Client: The target is the molybdenum metabolism regulator from Campylobacterales, possibly just one domain of it.

Target sequence: MKLKSYLSCKTTLYREVRGKVRYYSLALYPTLFNEFLLVREFGGIKNKKPTRIIKEYFSHMEDAVFLFDRISSDKKRKGYSLLH

Starting minibinder: NLYKYMLYLKKNNNEDTLLRLSLMILLGLPPGQRYIIDEEVGEPDAEDAAAAADDAADAAAAGIPVFDKKELLPVADKAIELLKKQQ

Here is the predicted structure of the unmutated complex.
Amino acid sequence: MKLKSYLSCKTTLYREVRGKVRYYSLALYPTLFNEFLLVREFGGIKNKKPTRIIKEYFSHMEDAVFLFDRISSDKKRKGYSLLH
Amino acid sequence: NLYKYMLYLKKNNNEDTLLRLSLMILLGLPPGQRYIIDEEVGEPDAEDAAAAADDAADAAAAGIPVFDKKELLPVADKAIELLKKQQ
């Protein structure tokens, strides 16, 4: 079964600071050039637009996955969580 | 024809592919090299600045080139002009 478009993986983490909820999103995508794209996006949950979008391109999927996992862990240590 | 393709990308607002090709043409940045395109979209607050600083420190430690998207968009126009002259 091959319904997976599959290298796509996304998580959004949340943190409340002084009554305002902020988010940090991580998403992995393949590209047309046999690259792997990690998108980092963050801002306030009530805002219409993110504050910042950071796109990093990798040649090897394992490097992208490693960074995805590391950032997720780092943000969780800083008080971000899946629950909001 | 690469020139026509890049004009098509610009017309259709396919910024990611357009910038990728511009980096290849003008900076010789081939597929498989690790790099960052960074875009400030909204007004940062203190938490945004802290998050951006963390991300920038990680990139600097890894020696990964970082491109500001606003500065790259005019570069795409220069790449298109270069290709036009080579026709």

Consultant: Every structure and every change in binding discussed here comes from computer prediction, with nothing measured at the bench.

Client: What does the first step, L29->M with E47->A in the binder, do?

Consultant: Predicted affinity is essentially unchanged, so the starting design remains the running best. Loop position 29 has no lasting contact with the target as either residue. In helix 3, E47 forms a salt bridge with target R15 and rests against R22, whereas alanine only grazes R22. That bridge appears dispensable here.

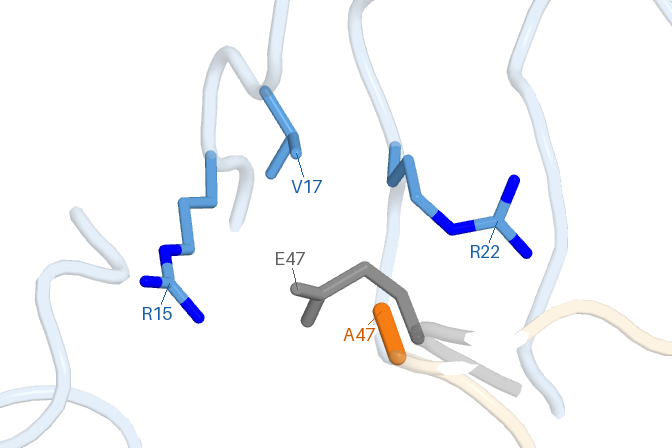
E47->A beside target R15, V17 and R22, with the old side chain gray, the new one orange and target residues blue. Throughout, dashed lines are the polar contacts of just the one model drawn; only those that persist from model to model count as bonds in the text.

Client: What about reversing a charge with E43->K?

Consultant: It makes no real difference in silico and is not kept. Either side chain at this binder loop position only brushes target T51, which probably explains why the charge matters so little.

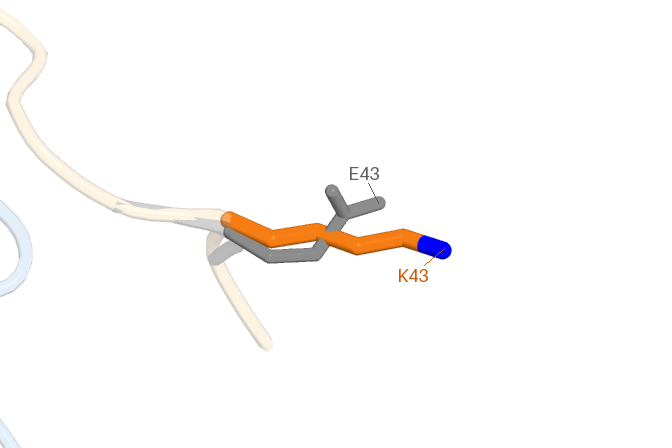
E43->K, with no target residue near enough to draw.

Client: And R34->Y together with D48->A?

Consultant: Predicted affinity decreases sharply, and the pair is dropped. Binder R34, in strand 1, makes a salt bridge with target E56 and lies against F58. Binder D48, in helix 3, pairs with target R22, touches F42 and hydrogen-bonds to T51. Both replacements remove a charge that complements the target, but the variant cannot be placed reliably, so its contacts are unknown and this step cannot divide the blame.

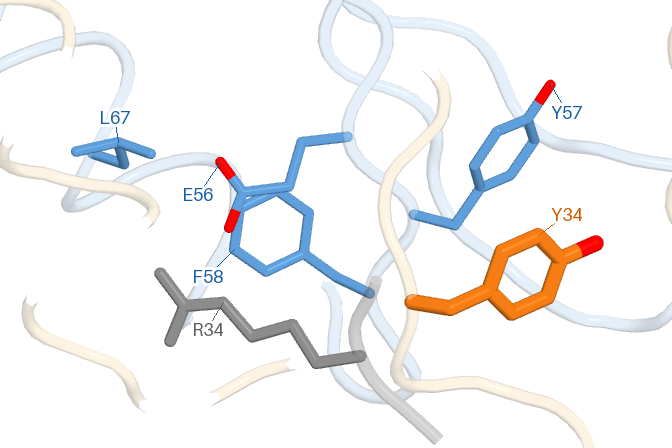
R34->Y laid onto the earlier design's pose, near target E56, Y57, F58 and L67.

Client: How does I64->V fare?

Consultant: It performs on a par with the running best in silico and is left out. This binder loop residue only skims target E56 before and after, so trimming a methyl group has little to disturb.

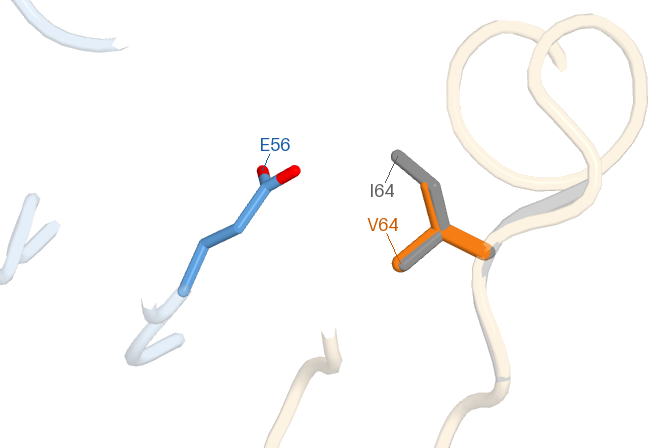
I64->V next to target E56.

Client: What happens with I37->Q and G42->Y?

Consultant: Predicted binding stays level, and neither is kept. In the binder's strand, Q37 retains the backbone hydrogen bond to target K55 but loses isoleucine's contact with Y57. In the following loop, G42 makes backbone bonds to target P50 and T51. Tyrosine keeps the one to T51, hydrogen-bonds to N47 and settles against K49 and P50. Meanwhile, binder D45 and D48 lose their bridges to target R22, and binder E47 and D48 pair with target K20. Gains and losses may simply cancel.

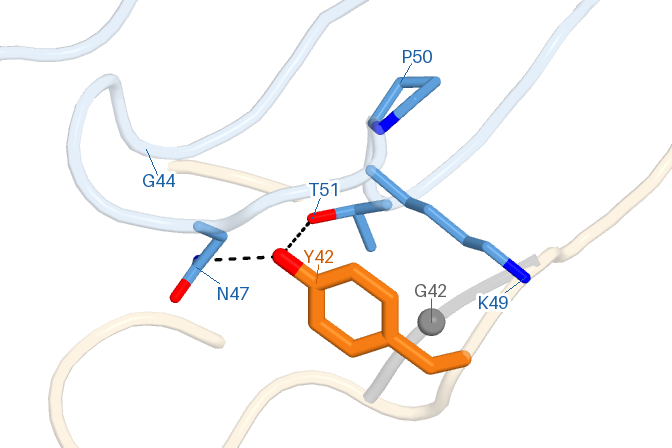
G42->Y among target G44, N47, K49, P50 and T51.

Client: What comes of M24->E with A51->D?

Consultant: The pair is predicted to improve binding and becomes the running best. Position 24, in binder helix 2, makes no persistent target contact either way. In helix 3, A51 touches only target F42. Aspartate keeps that contact, adds salt bridges to R22 and K75, hydrogen-bonds to Y80 and meets Y24. A carboxylate suits this cluster of positive charges and tyrosines, making D51 the likelier cause, although the replacements are not tested separately.

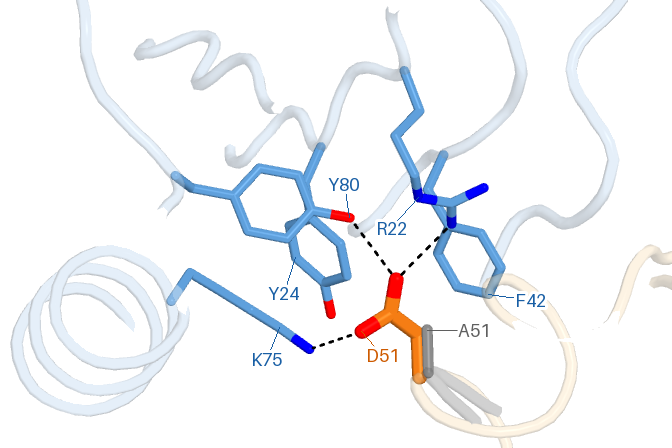
A51->D with target R22, Y24, F42, K75 and Y80.

Client: Do N13->G and L23->I change anything?

Consultant: Predicted affinity holds steady, so they are set aside. Neither the binder's loop position 13 nor its helix 2 position 23 engages the target, before or after.

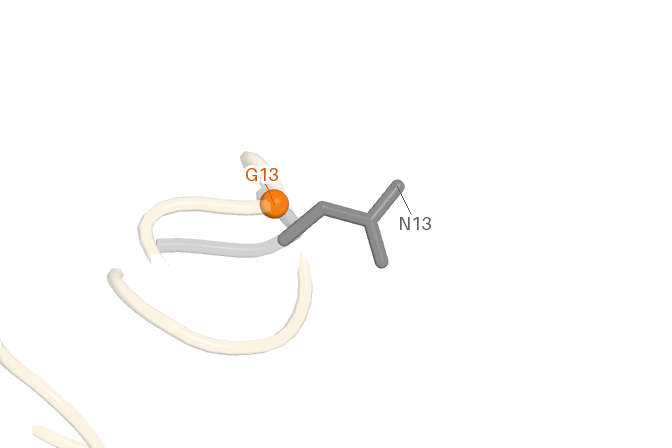
N13->G, with no target residue within drawing range.

Client: How about Q33->E with D51->A?

Consultant: This variant underperforms in silico and is discarded. Binder loop residue 33 only grazes target Y57 as glutamine or glutamate. Restoring alanine at 51 gives up the links to target R22, K75, Y80 and Y24, leaving just F42. Since E24 is still present, this supports D51 as the source of the earlier gain, though E33 could contribute to the loss.

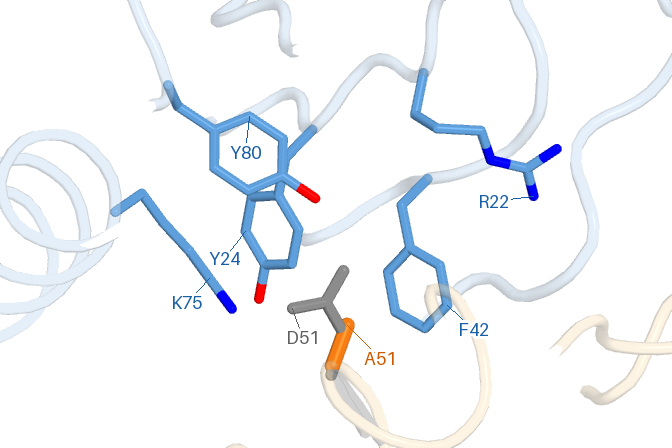
D51->A with target R22, Y24, F42, K75 and Y80.

Client: What is the result of I37->M and D54->S?

Consultant: Together they are predicted to impair binding, and the running best stands. Binder M37 keeps the backbone bond to target K55 but loses the Y57 contact. In helix 3, S54 turns a salt bridge with target K78 into a hydrogen bond, and a new bridge from binder E47 to target R18 evidently does not compensate. Q37 also lost Y57 without a net penalty, so I suspect the missing charge at 54, but neither replacement is isolated.

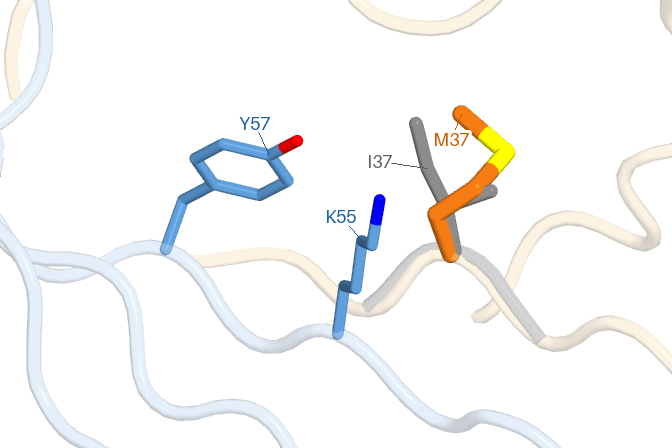
I37->M beside target K55 and Y57.

Client: And E43->Q by itself?

Consultant: Predicted affinity barely moves, and it is not adopted. Glutamine, like glutamate and lysine, makes only glancing contact with target T51. The bridge from binder E47 to target R18 appears again, with no evident benefit.

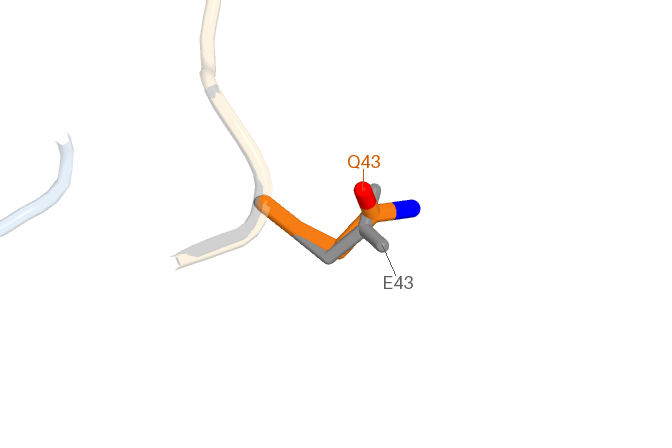
E43->Q, with no target residue close enough to show.

Client: What do R20->W and D54->E do?

Consultant: They cause a large decrease in predicted affinity and are rejected. In binder helix 2, R20 lies against target F33 and forms a salt bridge with E35. Tryptophan keeps only the F33 contact, and binder L21 loses its own contact with that ring. Like charges also approach: binder E24 nears target E35, and binder K69 nears target K55. Binder E54 bridges to both K75 and K78 on the target, which looks favorable, so losing the arginine is the more plausible cause.

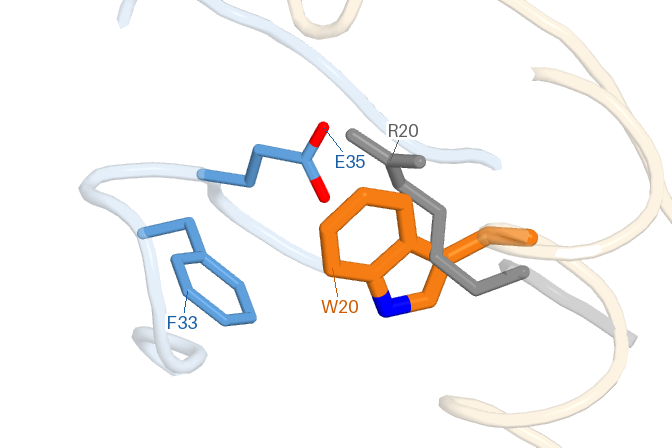
R20->W beside target F33 and E35.

Client: What about R34->Y paired with D45->W?

Consultant: The pair underperforms badly in silico and is not kept. Binder R34 can no longer supply a positive charge to target E56, and loop residue D45 gives up the carboxylate that pairs with target R22. No dependable bound arrangement emerges, so I cannot say where either aromatic ring sits.

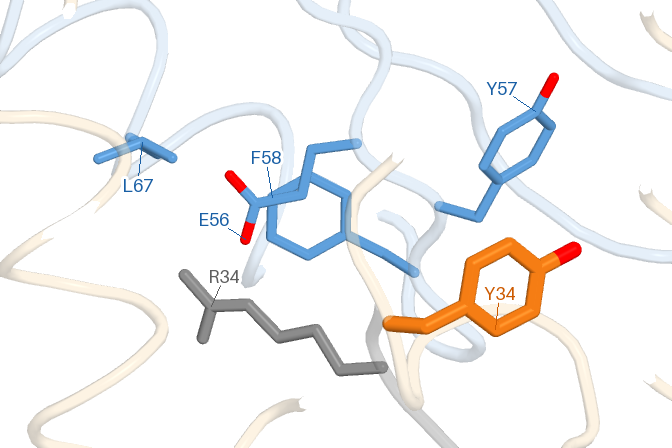
R34->Y superimposed on the earlier design's pose, with target E56, Y57, F58 and L67.

Client: And R34->Y with E43->Q?

Consultant: Predicted affinity decreases steeply, again without a trustworthy model of the complex, and the variant is dropped. E43->Q alone is neutral on this same design, which points to R34->Y. Tyrosine might still lie against target F58, but it cannot form arginine's salt bridge with E56, and its rigid ring may fit poorly.

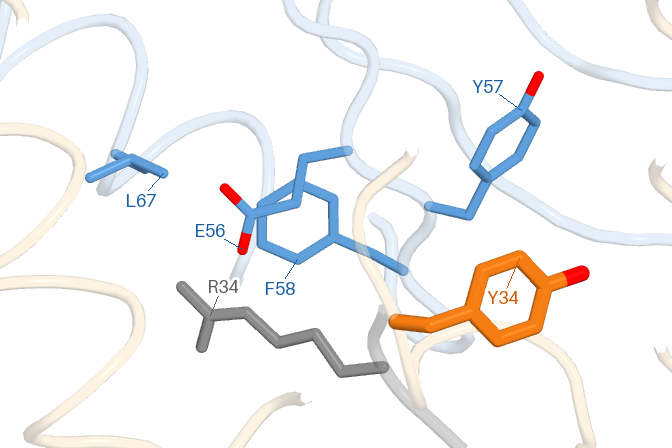
R34->Y placed on the earlier design's pose, alongside target E56, Y57, F58 and L67.

Client: How do D16->E and I36->T turn out?

Consultant: They are predicted to impair binding severely, so the running best is unchanged. In binder helix 2, E16 preserves aspartate's salt bridge with target K55 and adds a hydrogen bond to Y57. In the binder's strand, I36 rests against target E56, while the smaller, polar threonine only skims I54, K55 and E56. Lost nonpolar bulk along the paired strands is a reasonable explanation, though the longer E16 could also be responsible.

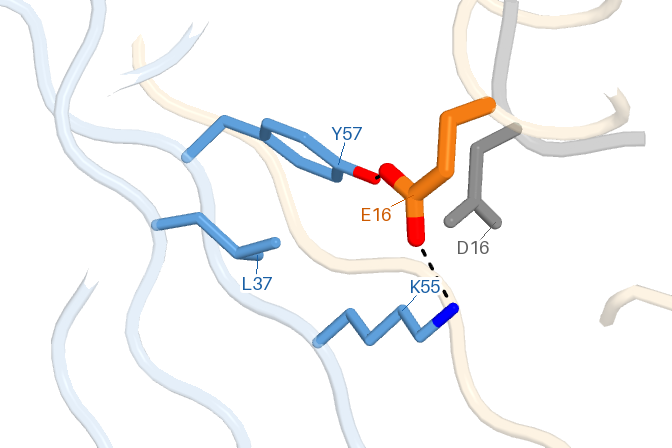
D16->E with target L37, K55 and Y57.

Client: What does D55->V do?

Consultant: It outperforms the running best in silico and takes its place. In binder helix 3, D55 hydrogen-bonds to target Y24, makes a salt bridge with R40 and touches I54. Valine gives up both polar bonds but stays against R40 and I54. Target R52 also trades its contact with binder A52 for one with binder E40. I infer that the isoleucine and the arginine's hydrocarbon stem favor a nonpolar neighbor, and that aspartate's bonds do not repay the cost of shedding its water.

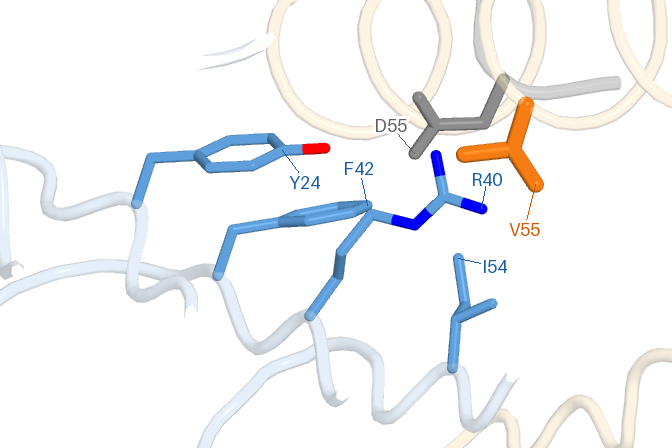
D55->V among target Y24, R40, F42 and I54.

Client: What follows from D38->P?

Consultant: Predicted affinity decreases, and the replacement is discarded. Binder D38, in strand 1, forms a salt bridge with target R52, while proline only brushes I53 and I54. Binder D48 switches to R52, abandoning its bonds to target R22 and T51. Besides removing the charge, proline restricts the backbone and may strain the strand.

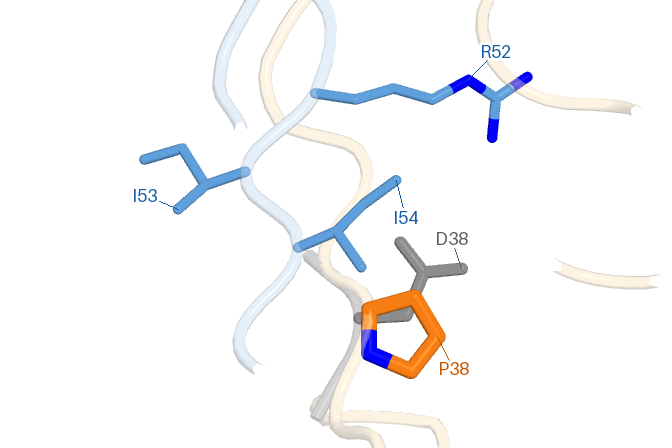
D38->P near target R52, I53 and I54.

Client: What about L23->I with L82->F?

Consultant: Binding is predicted to stay much the same, and neither is carried forward. These positions, in binder helices 2 and 4, make no sustained contact with the target in either version.

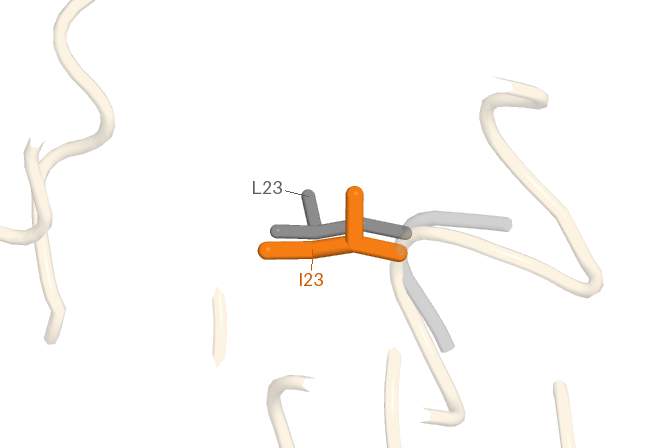
L23->I, with no target residue near enough to appear.

Client: And K11->E combined with D38->P?

Consultant: The combination underperforms in silico and is dropped. Position 11, in binder helix 1, stays clear of the target, while P38 again forfeits the bridge to target R52. New contacts, including a bridge from binder D58 to target R40, do not make up for it. This time D48 keeps its partners, suggesting that the problem lies at position 38 itself.

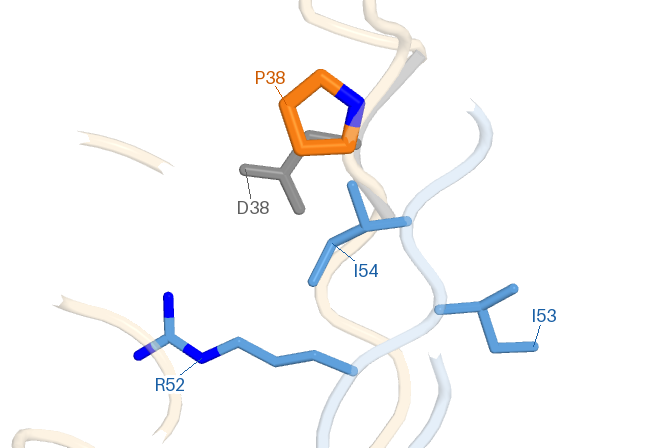
D38->P beside target R52, I53 and I54.

Client: What is the effect of N13->G with L26->Y?

Consultant: Predicted affinity increases, making this the running best. Neither the binder's loop position 13 nor its helix 2 position 26 holds a contact with the target, before or after, so contacts do not explain the gain. N13->G was neutral alongside L23->I in an earlier design, which hints at Y26 without isolating it.

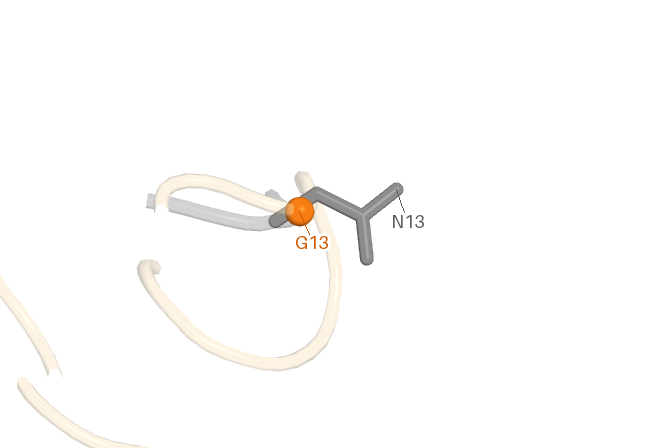
N13->G, with no target residue close enough to draw.

Client: Which design is best overall, and what does this target want from a binder?

Consultant: The best carries N13->G, M24->E, L26->Y, A51->D and D55->V. It far outperforms the starting design in silico, with a confidently modelled interface.

Final sequence: NLYKYMLYLKKNGNEDTLLRLSLEIYLGLPPGQRYIIDEEVGEPDAEDAADAADVAADAAAAGIPVFDKKELLPVADKAIELLKKQQ

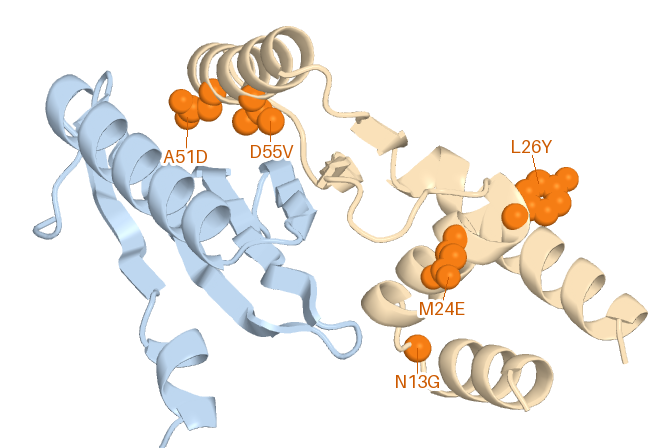
The final complex, with the target pale blue, the binder pale orange and side chains that differ from the start as orange spheres.

The predictions favor a binder strand and loop whose backbone, at Y35, I37, E39 and V41, pairs with target Y57, K55, I53 and T51. Along that strand they favor arginine at 34 for target E56 and F58, aspartate at 38 for target R52 and, less certainly, isoleucine at 36. In helix 2, binder T17, R20 and L21 meet target F33, with R20 also balancing E35, and binder D16 pairs with target K55.

Helix 3 faces a positively charged surface, where the predictions favor acidic residues: above all D51, reaching target R22, K75 and Y80, and probably an acid at 54 for K75 and K78. Binder D48 and D58 pair with target R22 and R70, though their separate value is untested. Position 55 is the exception, preferring small, nonpolar valine against target R40 and I54.

Binder positions 43 and 64 tolerate the replacements tried. The predictions argue against tyrosine at 34 and proline at 38 and, on evidence from paired replacements only, against tryptophan at 20, threonine at 36 and removing the negative charge at 51 or 54.